# Mutating a nanobody against elongation factor 1-beta

The target is elongation factor 1-beta from Archaeoglobus fulgidus.

Target sequence: MGSVMMKIRVMPSDVDVDLNEVLEKIKNIQMEGVEIRDSAIQPIAFGLKAIVLMAVMPDMEGIGDRYIEEIGKIEGVESVEIEDMELL

Starting nanobody, numbered sequentially along the chain: QVQLVESGGGLVQPGGSLRLSCAASGRLFSDVSNRVLAWFRQAPGQGLEAVATIIGAGGITYYADSVKGRFTISRDNSKNTLYLQMNSLRAEDTAVYYCAAADMYDPSGSYWGQGTLVTVSS

Predicted starting complex, target first:
Amino acid sequence: MGSVMMKIRVMPSDVDVDLNEVLEKIKNIQMEGVEIRDSAIQPIAFGLKAIVLMAVMPDMEGIGDRYIEEIGKIEGVESVEIEDMELL
Amino acid sequence: QVQLVESGGGLVQPGGSLRLSCAASGRLFSDVSNRVLAWFRQAPGQGLEAVATIIGAGGITYYADSVKGRFTISRDNSKNTLYLQMNSLRAEDTAVYYCAAADMYDPSGSYWGQGTLVTVSS
């Protein structure tokens, strides 16, 4: 049974959203087998910021999609996109 | 060499509408997942103000508070073109409007057009 590492970009609904609060809520998501290996609030072009996550989870159908969906439910999150996936 | 060329500017009365276009040379808009595309403006004697931005493959948009509800950014990747639909124009919208593009995580590689003038006057 293998694992997948996902690089996830989370974009706020407005430039005024407190991304530190959003990140703490992401860290509190309880989902079996999912572990955040790294996270950062990353400046991006033209004065915007994003949360970038490196999350590891079991290589199981649907688990990544469910994790993305849970992040998307957090207040202040506009979008959640997978930037990269790697089998471990 | 990549170039961005704006068009569609002009003189318009308050309450009017304009649609700006930004055509890119090369294939700048072909990989949208790693691109941030934006419109900026500069009124006389003022600094650059970010007006609208469209990001990534999902096409997420952000707007300055001064233009929310009146302006819409969009893109047509097959035509390598970025648009700004400007409705309910006000005198305060008078500015030179610039199209800009950058790699998402490396703003030092940004590309800018030469600008198109929009004048809103009664």
């Amino acid at each position: 049974m293998g694992s997948v590492m996902m690089k996830i970009r989370v974009m706020p609904s407005d430039v005024d959203v407190d991304l530190n609060e959003v990140l703490e809520k992401i860290k509190n998501i309880q989902m079996e087998g999912v572990e955040i290996r790294d996270s950062a609030i990353q400046p991006i072009a033209f004065g915007l910021k994003a949360i970038v996550l490196m999350a590891v989870m079991p290589d199981m159908e649907g688990i990544g999609d469910r994790y993305i969906e849970e992040i998307g439910k957090i207040e202040g999150v506009e979008s959640v996109e997978i930037e990269d996936m790697e089998l471990l | 060499q990549v170039q961005l060329v704006e068009s569609g500017g002009g003189l318009v009365q308050p309450g009017g509408s304009l649609r700006l276009s930004c055509a890119a040379s090369g294939r700048l808009f072909s990989d949208v997942s790693n691109r941030v595309l934006a419109w900026f403006r500069q009124a006389p004697g003022q600094g650059l103000e970010a007006v609208a931005t469209i990001i990534g493959a999902g096409g997420i948009t952000y707007y300055a508070d001064s233009v929310k509800g009146r302006f819409t950014i969009s893109r047509d990747n097959s035509k390598n073109t970025l648009y700004l639909q400007m409705n309910s124009l006000r005198a305060e919208d008078t500015a030179v409007y610039y199209c800009a593009a950058a790699d998402m995580y490396d703003p030092s590689g940004s590309y800018w057009g030469q600008g198109t003038l929009v004048t809103v006057s009664s």

All structures and binding effects described here are computed predictions, not laboratory measurements.

## Mutant 1

Problem: Is the starting binder improved by V36L?

Solution: It appears not; predicted binding hardly changes, and the start remains the incumbent. Val36 in CDR1 rests against target Ala45 and Phe46, and the longer leucine also reaches Ile44. However, backbone hydrogen bonds from binder Gly58 to target Glu81 and from binder Met104 to target Ala45 disappear, perhaps cancelling the gain.

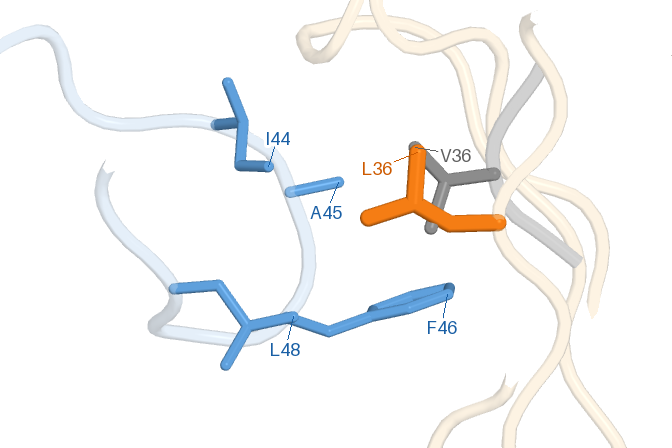
V36L beside target Ile44, Ala45, Phe46 and Leu48, with the old side chain gray, the new one orange and target residues blue. Here and below, any dashes link polar atoms that lie close in one sampled model; the text counts only contacts that most of the models share.

## Mutant 2

Problem: Classify the effect of A100M on affinity: enhancing, neutral or detrimental?

Solution: Detrimental, the model predicts, so Ala100 stays. This CDR3 alanine lies against target Phe46, and with methionine the binder cannot be placed reliably. The longer side chain probably takes space the aromatic ring needs.

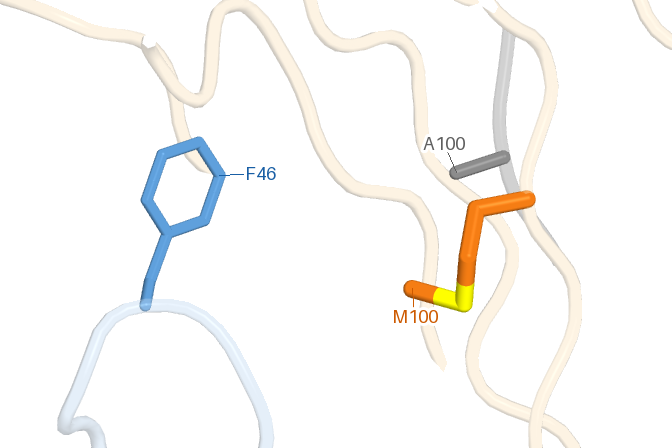
A100M beside target Phe46.

## Mutant 3

Problem: Would I55V help or hurt the interaction?

Solution: It is predicted to help slightly, and this mutant becomes the incumbent. Shortening this CDR2 side chain trades contact with target Leu48 for target Met11. Both partners are hydrophobic, so the benefit may come from a better fit.

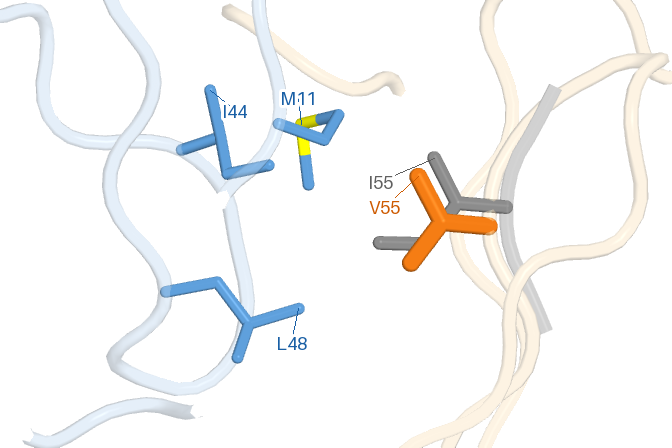
I55V with target Met11, Ile44 and Leu48.

## Mutant 4

Problem: Does the P107L mutant outperform the incumbent at binding?

Solution: No, they are predicted to perform alike, and the incumbent stays. Its Pro107, in CDR3, has no steady target contact. Leucine reaches target Ile44, and binder Asn34 gains a hydrogen bond to target Arg9, but these additions bring no evident advantage.

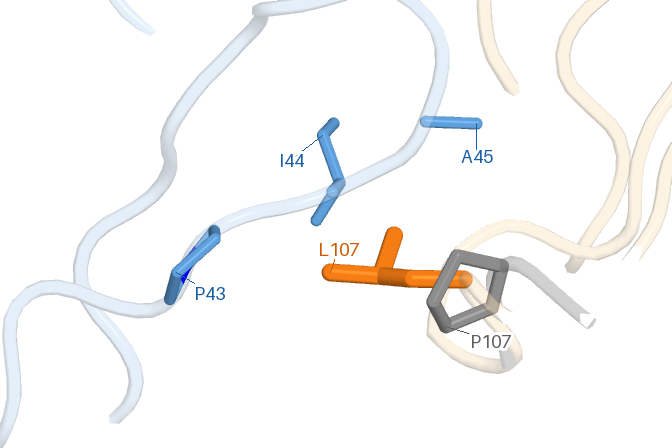
P107L with target Pro43, Ile44 and Ala45.

## Mutant 5

Problem: Could you say whether the binder attaches better after G109E?

Solution: No, it is expected to attach about as before, so glycine stays. Neither residue at this CDR3 position steadily touches the target. Binder Tyr105 gains a hydrogen bond to target Arg9 while contacts with target Met11, Glu81 and Glu83 are lost, possibly an even trade.

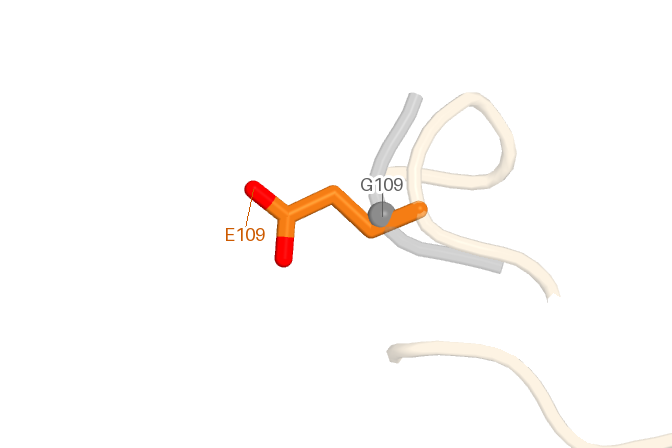
G109E, with no target residue close enough to draw.

## Mutant 6

Problem: Is the binder improved by R35Y/D103N/M104I/S110T?

Solution: It appears not; predicted binding worsens, and the set is dropped. In CDR3, Met104 lies against target Arg9 and Ile44 and shares a backbone hydrogen bond with Ala45, whereas isoleucine keeps only Ile44. Binder Asn103 and Thr110 merely graze the target, and position 35 in CDR1 still makes no steady contact. CDR2 also loses contacts with target Met11, Glu78 and Glu81. These losses may explain the decline, but no single mutation can be blamed.

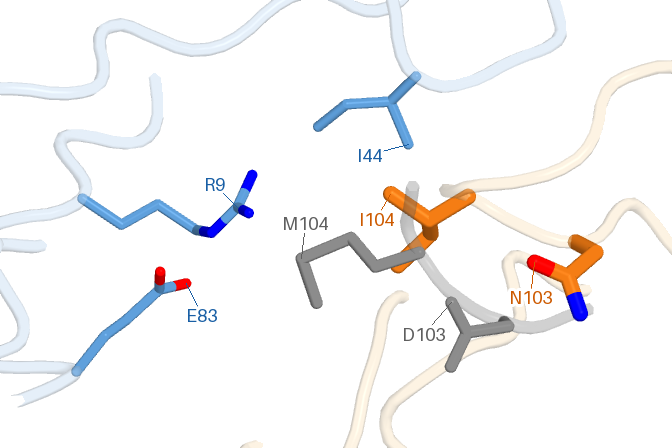
M104I and D103N with target Arg9, Ile44 and Glu83.

## Mutant 7

Problem: Is V36L/A38I/A102Y/M104I enhancing, neutral or detrimental for affinity?

Solution: Neutral in the prediction, so the incumbent stays. Binder Val36, Ala38 and Ala102 all touch target Phe46, and their larger replacements leave it as the binder adopts a different pose. Binder Leu36 now meets target Arg9, Met11 and Ile44, while binder Ile104 meets target Arg9, Gln42, Ile44 and Val52. The added bulk plausibly fills the space for the ring, with the new packing compensating.

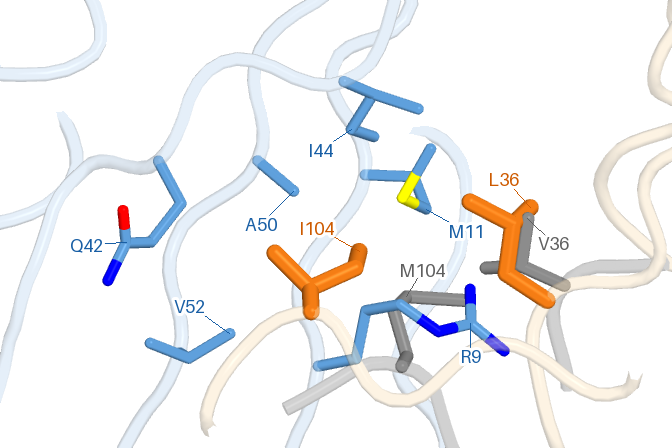
M104I and V36L, with the old binder laid onto the new pose, near target Arg9, Met11, Gln42, Ile44 and Val52.

## Mutant 8

Problem: Would G58R/D103L/P107L/S110N help or hurt the interaction?

Solution: Help, according to the model, and all four mutations are carried forward. In CDR2, Arg58 packs against target Glu81, replacing glycine's backbone hydrogen bond and bringing opposite charges together. In CDR3, Asn110 gains contact with target Phe46, Leu103 grazes target Ile44, and Leu107 has no steady partner. The backbone hydrogen bond between binder Met104 and target Ala45 gives way to one between binder Tyr105 and target Ile44. Any of these changes could contribute, so the credit belongs to the set.

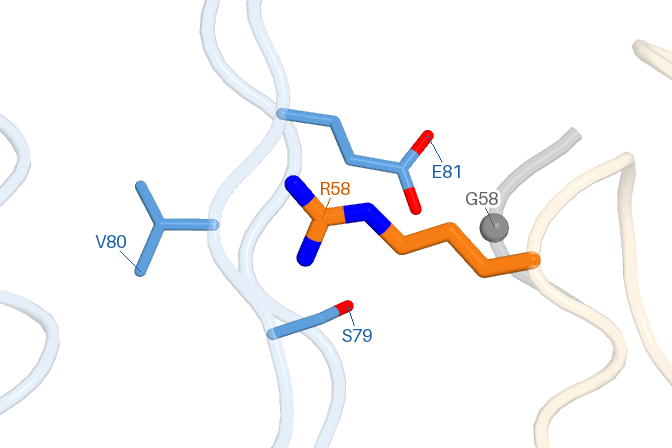
G58R with target Ser79, Val80 and Glu81.

## Mutant 9

Problem: Does the A101Y mutant outperform the incumbent?

Solution: No, it is predicted to bind far worse and is discarded. Ala101 in CDR3 only brushes target Phe46, yet tyrosine leaves no dependable pose. A large ring here may distort the loop, whose neighbouring alanines both touch that phenylalanine.

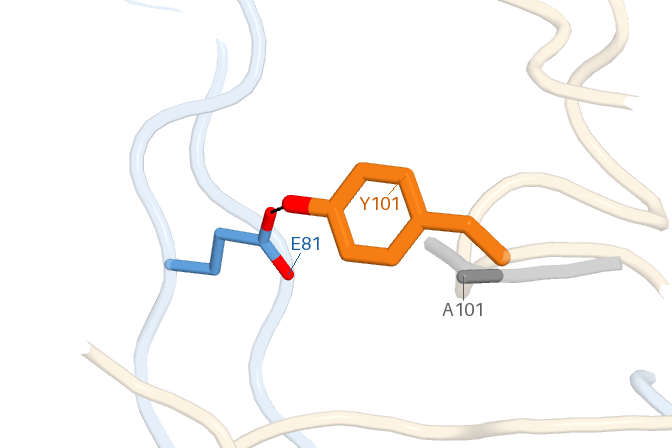
A101Y, with the old binder laid onto the new pose, near target Glu81.

## Mutant 10

Problem: After A38W, does the binder attach better than before?

Solution: No, it is expected to attach less well, so Ala38 stays. This CDR1 alanine sits against target Phe46. In an altered pose, tryptophan instead lies against target Ile44 and hydrogen bonds to its backbone. As in mutant 7, bulk here seems to displace the phenylalanine.

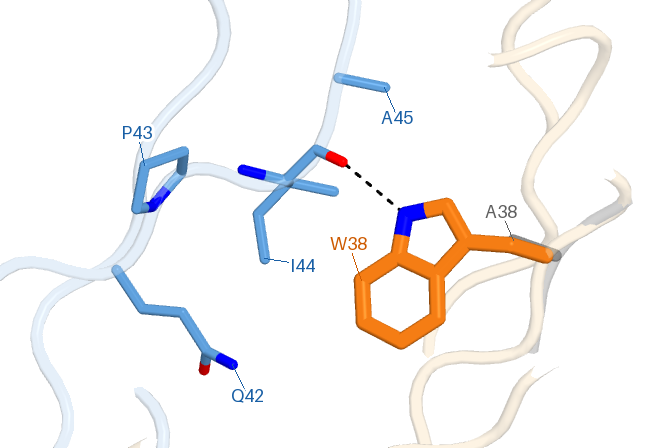
A38W, with the old binder laid onto the new pose, near target Gln42, Pro43, Ile44 and Ala45.

## Mutant 11

Problem: Is the binder improved by G109R?

Solution: It appears so; predicted binding improves slightly, and the mutation is kept. Arg109, like glycine, has no steady target contact, though binder Leu107 now meets target Pro43. Since glutamate gave no gain here, positive charge may suit this acidic target, or the loop may simply settle differently.

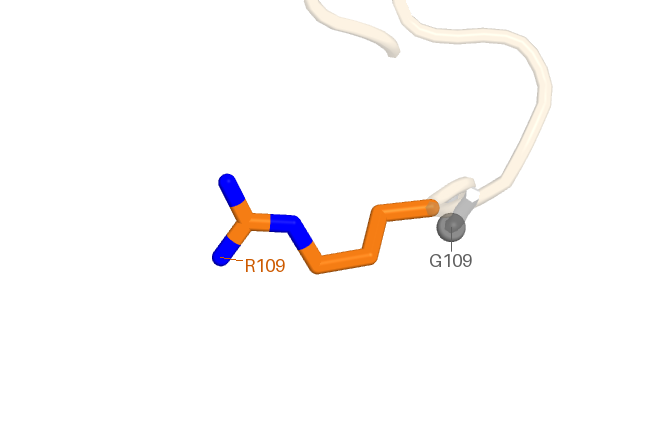
G109R, with no target residue near enough to show.

## Mutant 12

Problem: Classify M104I on its own: enhancing, neutral or detrimental?

Solution: Neutral for computed affinity, so Met104 stays. Isoleucine loses target Arg9 but retains target Ile44, suggesting that the hydrophobic contact matters more.

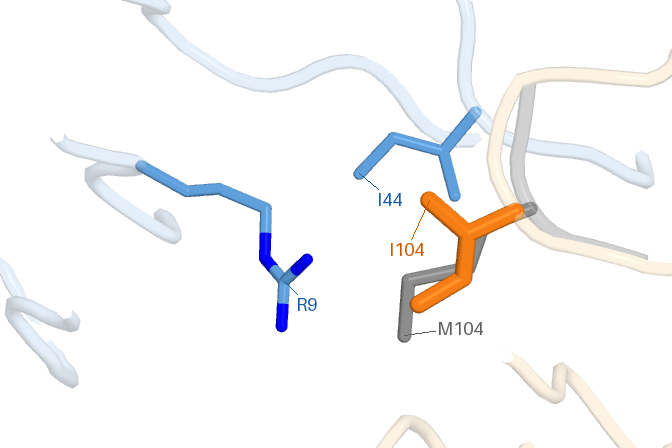
M104I with target Arg9 and Ile44.

## Mutant 13

Problem: Would L37M help or hurt the interaction?

Solution: It helps slightly in the model and joins the incumbent. Neither side chain at this CDR1 position steadily touches the target, so the contacts do not explain the gain.

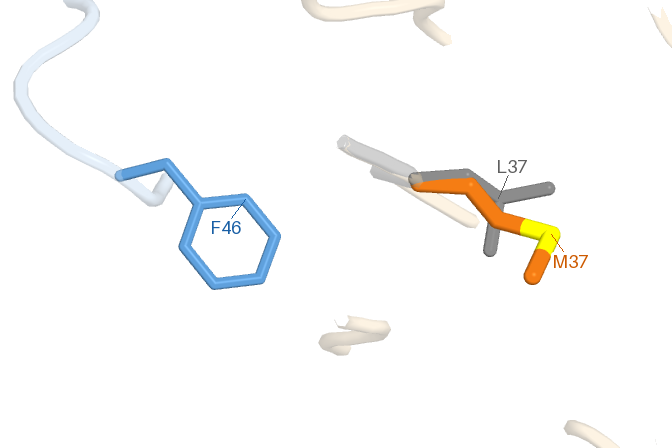
L37M with target Phe46.

## Mutant 14

Problem: Does the N110T mutant outperform the incumbent?

Solution: No, their predicted binding is alike, and Asn110 stays. Both small polar residues lie against target Phe46, which may make them interchangeable. Elsewhere, binder Tyr62 gains target Ser13, while binder Tyr105 loses its packing against target Glu83.

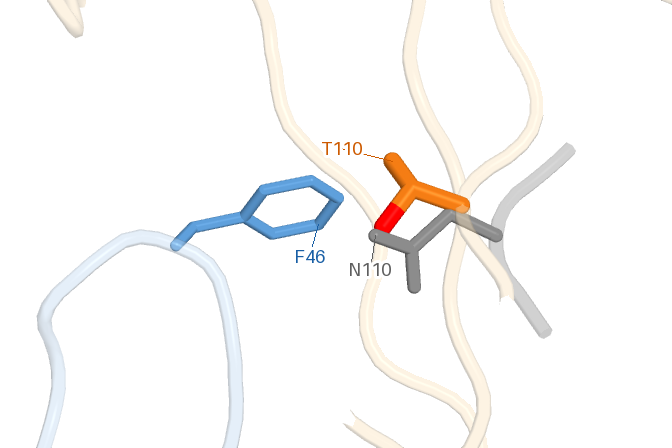
N110T with target Phe46.

## Mutant 15

Problem: Could you say whether the binder attaches better after M37W/R58N/Y62F/M104W?

Solution: No, it is predicted to attach far less well, and the incumbent stands. No reliable pose emerges. Phenylalanine lacks the hydroxyl with which Tyr62 in CDR2 presumably hydrogen bonds to the backbone of target Pro12. Binder Asn58 removes the positive charge beside target Glu81, and the tryptophans add considerable bulk. Their separate effects cannot be distinguished.

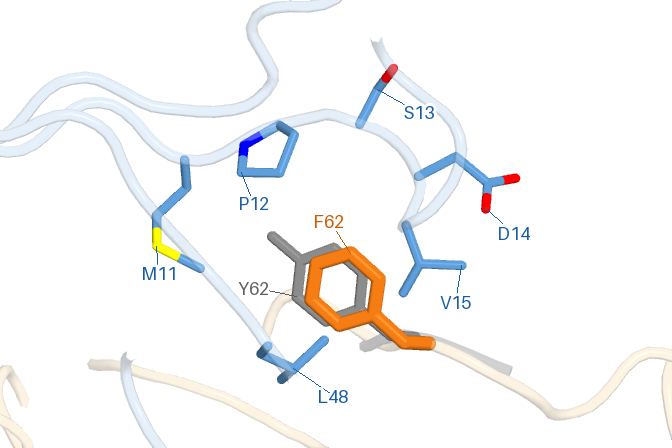
Y62F with target Met11, Pro12, Ser13, Asp14, Val15 and Leu48.

## Mutant 16

Problem: Is the binder improved by A101K?

Solution: It appears not; predicted binding worsens sharply, and Ala101 stays. Replacing this alanine at the edge of target Phe46 again leaves no trustworthy pose. Lysine and tyrosine differ chemically, so size is the likely shared problem.

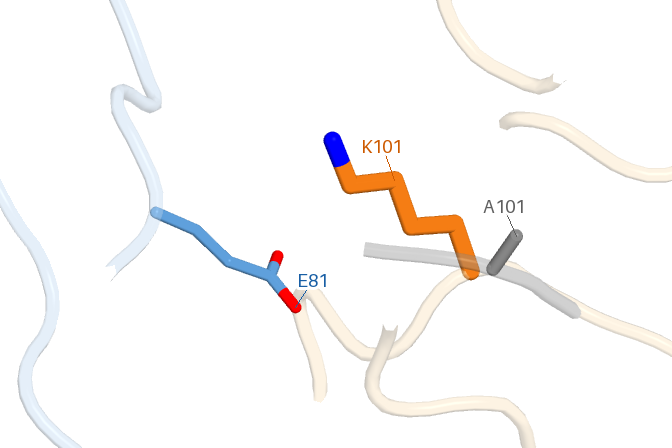
A101K, with the old binder laid onto the new pose, near target Glu81.

## What this target wants

The best design carries L37M/I55V/G58R/D103L/P107L/G109R/S110N. It is predicted to bind far better than the start, with moderate confidence in its modelled interface.

Final sequence: QVQLVESGGGLVQPGGSLRLSCAASGRLFSDVSNRVMAWFRQAPGQGLEAVATIVGARGITYYADSVKGRFTISRDNSKNTLYLQMNSLRAEDTAVYYCAAALMYDLSRNYWGQGTLVTVSS

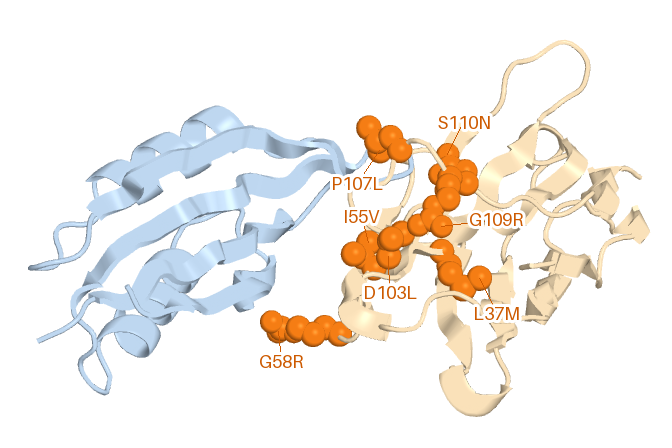
The final complex, with the target pale blue, the binder pale orange and side chains that differ from the start as orange spheres.

The predictions favor a hydrophobic cradle for target Phe46, formed by binder Val36, Ala38, Phe40, Ala100 and Ala102, with asparagine or threonine at 110 alongside. Target Ile44 is best met by methionine or isoleucine at binder position 104 and by binder Tyr105, which also hydrogen bonds to target Glu83.

Around target Met11, the favored binder places hydrophobic Val55 and Ile60 together with Tyr62, which hydrogen bonds to target Pro12. Positive residues face acidic ones: binder Lys68 forms a salt bridge with target Asp14, and binder Arg58 lies against target Glu81. Binder positions 40, 60, 68 and 105 are never varied, so their roles rest on modelled contacts alone.

Above all, the predictions favor avoiding large side chains at binder positions 38, 100 and 101, where alanine appears to leave the room that target Phe46 needs.